Student: The target is a hydrogenase maturation protease from a Bacteroidota bacterium: MIAETNNNILVLGIGNEMLKDDGIGPKLVKKLQNFLPSENIDYMTSLLGGMETIEIMKGYDEVVIIDGIITDDGMPGTVYYMTYPLNMKTLHLSNAHDISFDMSVKLARRLNIPFPERIRIIAIEILEDREFGEELTEPLQERYGEIFSTIAGMVQESACCE

The starting nanobody, numbered sequentially along its chain, is: QVQLVESGGGLVQAGGSLRLSCAASGRTSSIYTMGWFRQAQGKEREFVATIFVSGGNTYYTNSVKGRFTISRDDATNTVYLQMNSLKPEDTAIYYCAAQTREDEIITINSPPKGYWGQGTQVTVSS

Co-folded model of the target and the binder:
Amino acid sequence: MIAETNNNILVLGIGNEMLKDDGIGPKLVKKLQNFLPSENIDYMTSLLGGMETIEIMKGYDEVVIIDGIITDDGMPGTVYYMTYPLNMKTLHLSNAHDISFDMSVKLARRLNIPFPERIRIIAIEILEDREFGEELTEPLQERYGEIFSTIAGMVQESACCE
Amino acid sequence: QVQLVESGGGLVQAGGSLRLSCAASGRTSSIYTMGWFRQAQGKEREFVATIFVSGGNTYYTNSVKGRFTISRDDATNTVYLQMNSLKPEDTAIYYCAAQTREDEIITINSPPKGYWGQGTQVTVSS
Repeated sequence: MIAETNNNILVLGIGNEMLKDDGIGPKLVKKLQNFLPSENIDYMTSLLGGMETIEIMKGYDEVVIIDGIITDDGMPGTVYYMTYPLNMKTLHLSNAHDISFDMSVKLARRLNIPFPERIRIIAIEILEDREFGEELTEPLQERYGEIFSTIAGMVQESACCE
Repeated sequence: QVQLVESGGGLVQAGGSLRLSCAASGRTSSIYTMGWFRQAQGKEREFVATIFVSGGNTYYTNSVKGRFTISRDDATNTVYLQMNSLKPEDTAIYYCAAQTREDEIITINSPPKGYWGQGTQVTVSS
């Protein structure tokens, strides 16, 4: 079935707004909620990934996760798009000590829990995720408008790019 | 293997228009995105516009939004950049880039590792 009739979309920003760039996901989601209100889209934030994320996602047709990522040679403010299953782990969807996001999704599907068929991940290259501060680092502040416009366009898209 | 050839660059007065073309050949059925990036002398290559092949969604850097339009001709595997209201700060070498579905992680607003054309010079005189 093509998902052109999805009426139950979750946009979920993961991170801590008190840790500089770690807060970019939640900051973007809060701005999107004000900019693109819709009866068909729930906007939520979460401090941490893992099992909390799985519980929040239950019952939605589609989920768009907005999270930070740090790569070896990525340019700060770069927006990456990927779909589950993931080839790259974002800051809050990676887990060295608990059940991974991938394993949790697979388990939910095996148990026939109502769970999204489409999981899209939008990741933003960040610089600093461990210093206290409510403000983004200067490179991310400078690109914030571009980042937001890009992500807003992706959220407005109701059908998957196949 | 994908090959990209840009054309349409040149010298134009401020306020003028140009249309750039990027023709794709080779394994074009694998192309997932095509985009335009530019590099002014002494600067790093920067994002201008990206189009998704499926669905046709477009994304622009803020400084060109409303002035530039990216579009695609499915029949010819050609992507265009219509540049209106050109400014001297638009002067740069413009590069076409493509990402394939084998690149399962798609870069939107920064230069990707994908396939690149040779570039075409755009010079906007004041």

Tutor: Every structure and outcome here comes from computational prediction, not from an assay.

Student: For the first trial, what would you expect Y32F in the binder's CDR1 to do to the strength of binding, if anything?

Tutor: Probably nothing, so the starting design remains the parent sequence, the one we build on. Y32 only grazes target Y81, and F32 makes no lasting contact. The hydroxyl seems to contribute little in this pose.

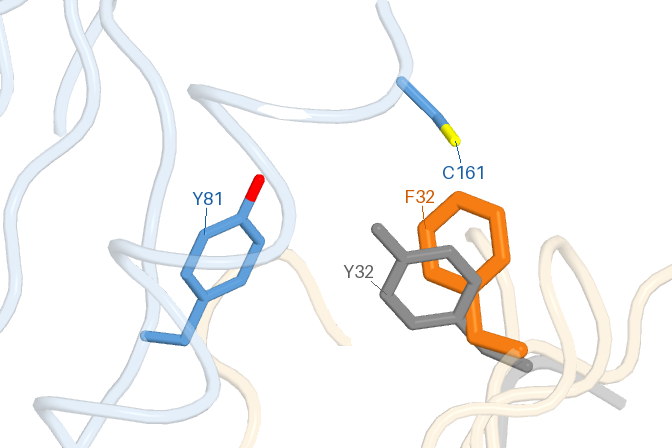
Y32F near target Y81 and C161, with the old side chain gray, the new one orange and target residues blue. The close-ups each come from a single predicted structure, whose polar contacts are dashed; a bond that most other predictions lack is treated as absent in the text.

Student: Can you tell me whether Y32W/Y59M damages the interface?

Tutor: Yes, binding likely suffers, and neither substitution is kept. In the parent sequence, Y59 in CDR2 rests against target helix residues T150, G153 and M154. The variant cannot be placed reliably on the target. Losing that flat ring may matter, but so may the added bulk at binder position 32.

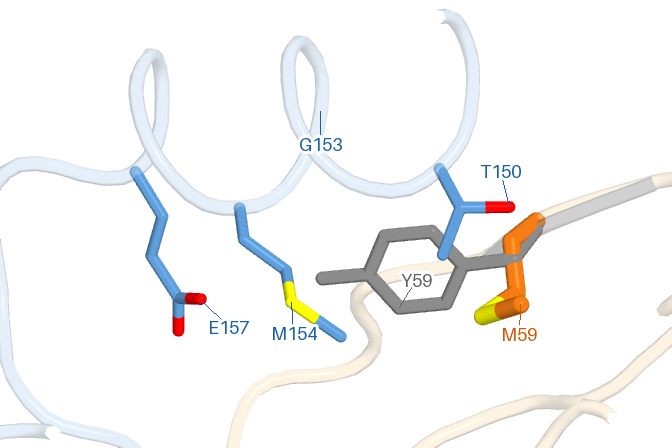
Y59M laid onto the parent's pose, with target T150, G153, M154 and E157.

Student: Say whether N57G/T107I raises binding.

Tutor: It does in the prediction, and this becomes the parent sequence. In CDR2, N57 hydrogen-bonds to target E157, which G57 only brushes. In CDR3, I107 lies against target Y80 as threonine does. Isoleucine may suit that aromatic neighbour better, and glycine may free the loop, but this trial cannot divide the credit.

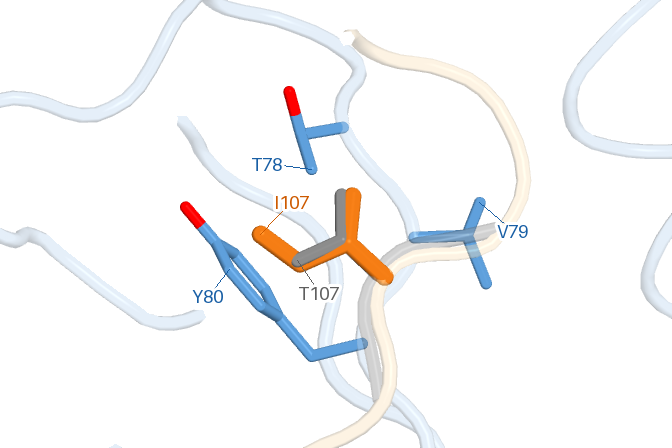
T107I beside target T78, V79 and Y80.

Student: Would Y59F disrupt binding to the target?

Tutor: No, it greatly enhances predicted binding and joins the parent sequence. F59 keeps the contacts with target T150, G153 and M154, gives up tyrosine's hydrogen bond to E157 and reaches C161. Binder Y32 gains a hydrogen bond to the backbone of target C161 and a contact with E162. Target Y81 gains binder F52 as a partner and loses I106. Removing the hydroxyl plausibly lets the target's C-terminal tail settle against the binder while the ring still covers the helix.

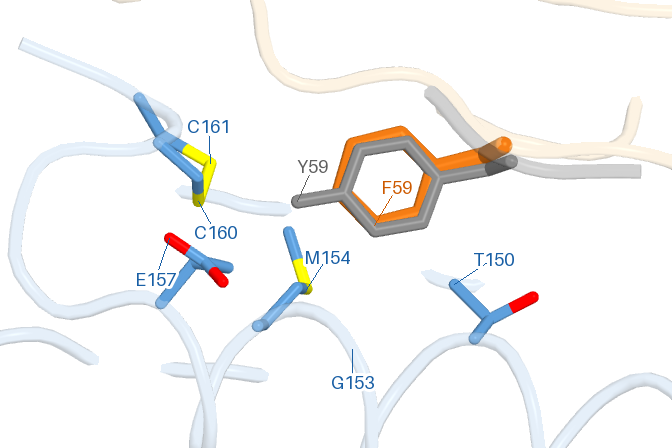
Y59F among target T150, G153, M154, E157, C160 and C161.

Student: What would you expect from G55A/I108L?

Tutor: Probably weaker binding, so the parent sequence stays. In CDR3, L108 retains isoleucine's backbone hydrogen bond with target V79 and its packing against V79, T150 and M154. In CDR2, G55 skims target A159 and C160, whereas A55 contacts E157 and bonds to it through its backbone. Binder Y32 shifts from the target's tail to Y81, and binder F52 from Y81 to the helix. That rearrangement may be the cost, though either substitution could cause it.

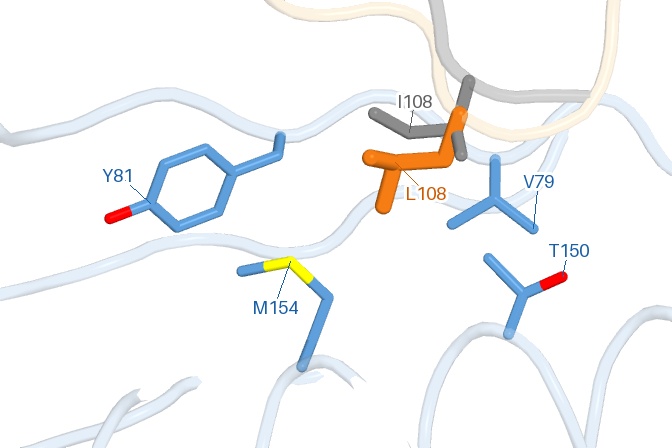
I108L with target V79, Y81, T150 and M154.

Student: Does Y32D damage the interface?

Tutor: Yes, binding likely suffers, and the substitution is dropped. Y32 holds target C161 and E162, while D32 finds no stable partner. Binder F52, G57 and F59 also lose contacts with the tail, although I106 regains target Y81. One reading is that the negative aspartate repels target E162.

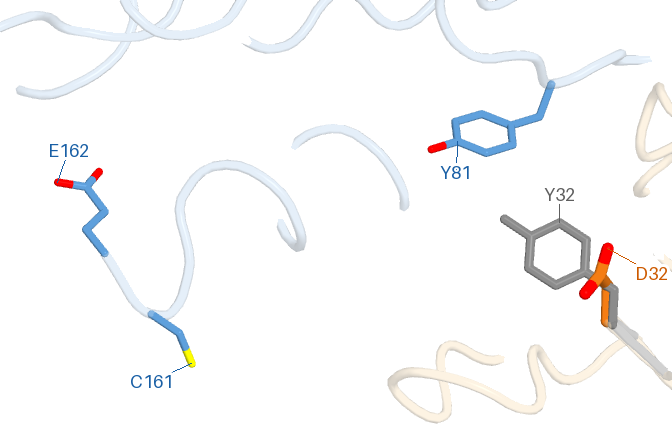
Y32D near target Y81, C161 and E162.

Student: Tell me whether G57K raises binding.

Tutor: It doesn't; it lowers predicted binding, so glycine stays. In the parent sequence, G57 shares a backbone hydrogen bond with target C160. K57 touches target G153 and C160 and forms a salt bridge with E157, but that backbone bond disappears. The close approach glycine allows seems worth more than the charge pair.

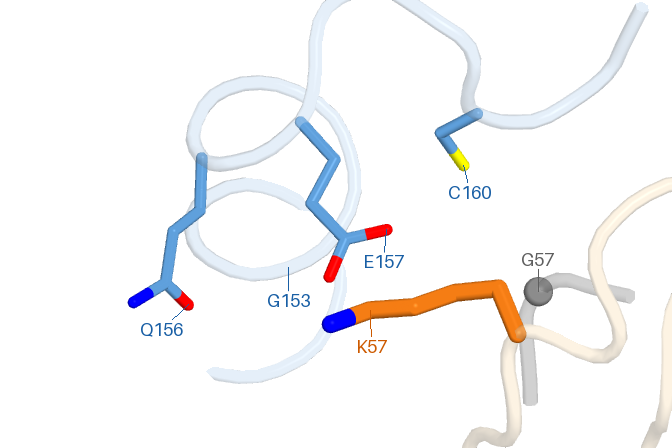
G57K beside target G153, Q156, E157 and C160.

Student: Would I106W in CDR3 disrupt binding?

Tutor: No, it is predicted to enhance binding, and it enters the parent sequence. W106 preserves the backbone hydrogen bond with target Y81 and adds packing against Y81 and M82. Binder Y32 also picks up target Y81 and binder I107 reaches T78, while F59 lets go of target C161. The broad indole probably covers this target strand more fully than isoleucine can.

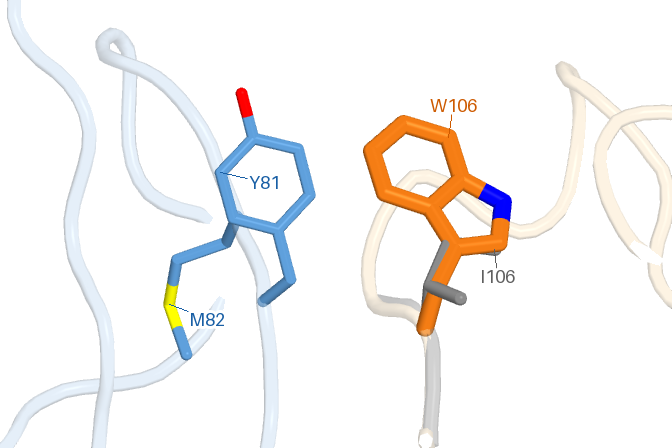
I106W against target Y81 and M82.

Student: What might G55D/I108Y do to the strength of binding?

Tutor: Probably weaken it severely, so both are discarded. In the parent sequence, G55 lies at the edge of the target's tail, and I108 nestles among target V79, Y81 and T150. No dependable pose emerges for the variant. Crowding by tyrosine and an acid near the acidic tail are both possible causes that this trial cannot separate.

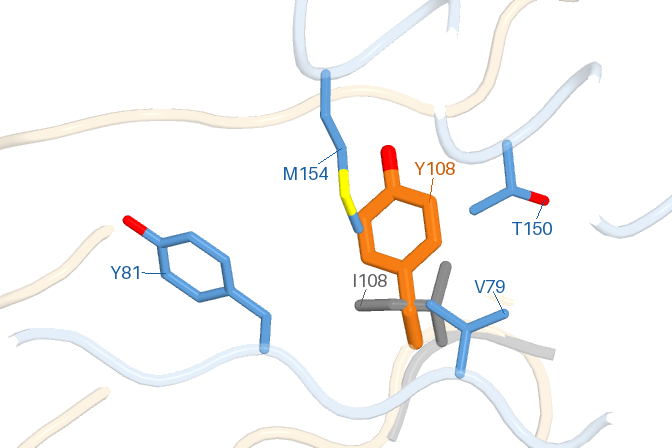
I108Y from G55D/I108Y, with target V79, Y81, T150 and M154.

Student: Can you tell me whether N109Y in CDR3 harms the interface?

Tutor: Yes, binding likely suffers badly, and N109 is retained. It hydrogen-bonds to the backbone of target G77 and V79, to E146 and, through its own backbone, to R143, while lying against T78 and V79. With tyrosine, the binder's placement is uncertain. A bulky ring presumably cannot reproduce the small amide's network.

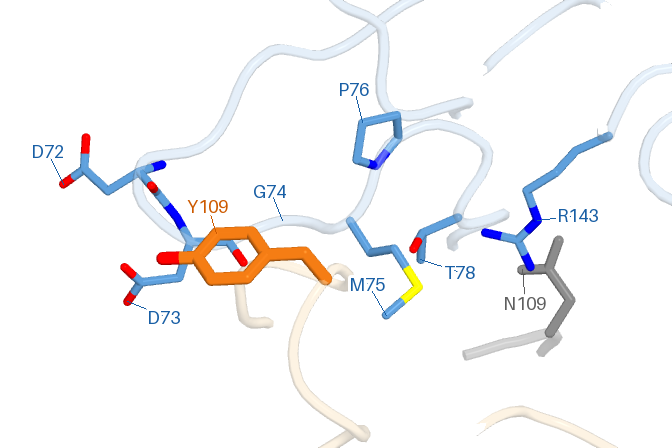
N109Y laid onto the parent's pose, with target D72, D73, G74, M75, P76, T78 and R143.

Student: Say whether Y32Q raises binding.

Tutor: It doesn't; predicted binding is flat, and the parent sequence is unchanged. Q32 only brushes target C161 and E162, without tyrosine's hydrogen bond or its contact with Y81. Binder R101 loses target E162 and W106 loses M82, but binder S54 and F59 gain tail contacts, perhaps in compensation. Since neutral glutamine is tolerated, aspartate's penalty may owe more to charge than to the missing ring.

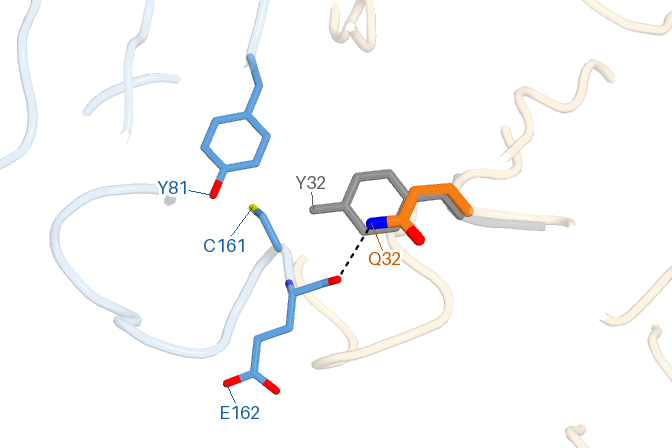
Y32Q near target Y81, C161 and E162.

Student: Would S110L in CDR3 disrupt binding?

Tutor: Yes, modelled binding is severely disrupted, so serine stays. S110 sits against target T78 and hydrogen-bonds to T78 and R143. The leucine variant has no trustworthy pose to inspect, but a larger side chain without a hydroxyl probably fits this polar spot poorly.

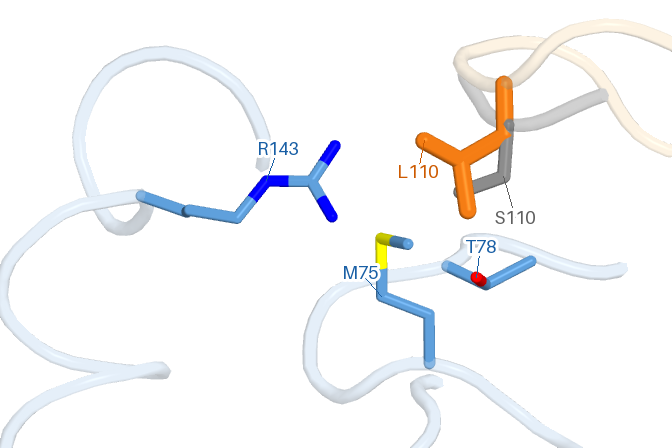
S110L laid onto the parent's pose, with target M75, T78 and R143.

Student: What would you expect I108Y to do by itself?

Tutor: Probably weaken binding sharply, and it is not kept. I108 pairs its backbone with target V79 and fits between the target's strand and helix, while Y108 again leaves the pose unresolved. Tyrosine is likely too large for that space. It is enough to explain the loss with G55D/I108Y, though that does not show G55D to be harmless.

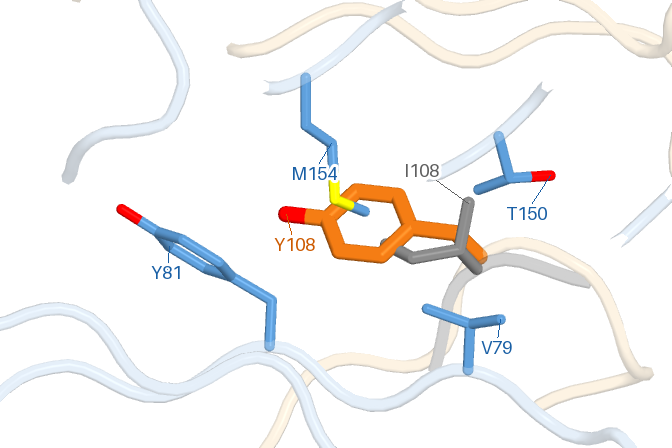
I108Y alone, with target V79, Y81, T150 and M154.

Student: Does R101P/I107T, both in CDR3, damage the interface?

Tutor: Yes, binding likely suffers greatly, so the parent sequence stands. There, R101 hydrogen-bonds to the backbone of target E162, and I107 leans on target T78 and Y80. The variant yields no convincing complex. Proline could distort the loop, and threonine offers less nonpolar surface, but neither can be blamed alone.

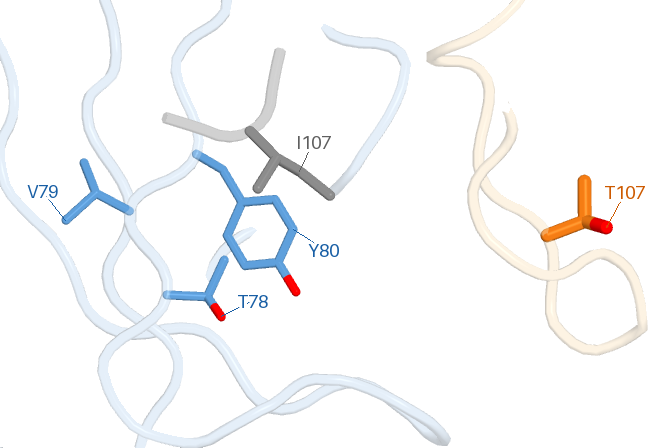
I107T laid onto the parent's pose, with target T78, V79 and Y80.

Student: Tell me whether G55I raises binding.

Tutor: It doesn't; it lowers expected binding and is set aside. G55 lightly meets target A159, C160 and C161, whereas I55 just grazes E157. Binder Y32 and F52 both lose their hold on target C161. A side chain here may displace the tail, which would also fit the G55A/I108L trial.

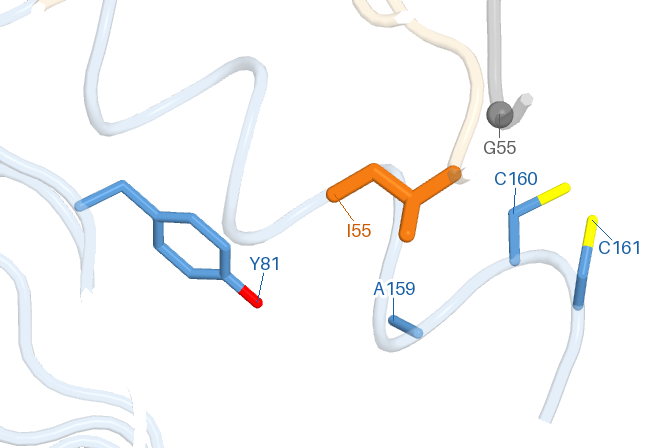
G55I with target Y81, A159, C160 and C161.

Student: Which design comes out best overall?

Tutor: The one carrying N57G/Y59F/I106W/T107I, predicted to bind far better than the start, with a confidently modelled interface: QVQLVESGGGLVQAGGSLRLSCAASGRTSSIYTMGWFRQAQGKEREFVATIFVSGGGTFYTNSVKGRFTISRDDATNTVYLQMNSLKPEDTAIYYCAAQTREDEIWIINSPPKGYWGQGTQVTVSS

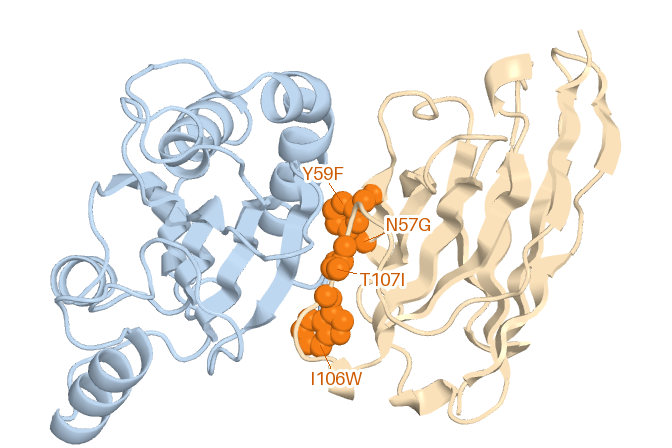
The whole final complex, with the target pale blue, the binder pale orange and the side chains that differ from the start as orange spheres.

Student: What does this target want from a binder?

Tutor: The predictions favor a CDR3 that runs along the target's strand, with binder positions 106 and 108 pairing their backbones with target Y81 and V79. This stretch suits hydrophobic side chains: I105 and I107 against target Y80, a broad aromatic at 106 and a compact isoleucine at 108. It should end in small polar residues, N109 and S110, that hydrogen-bond around target T78 and R143.

In CDR2, they favor phenylalanine at 59 against the target's helix and glycines at 55 and 57 beside its tail. Binder position 32 is more forgiving, accepting phenylalanine or glutamine in the backgrounds where they appear. The changes to avoid are aspartate at 32, large side chains at 55 or 57, tyrosine at 108, and bulky replacements for the hydrogen-bonding residues at 109 and 110.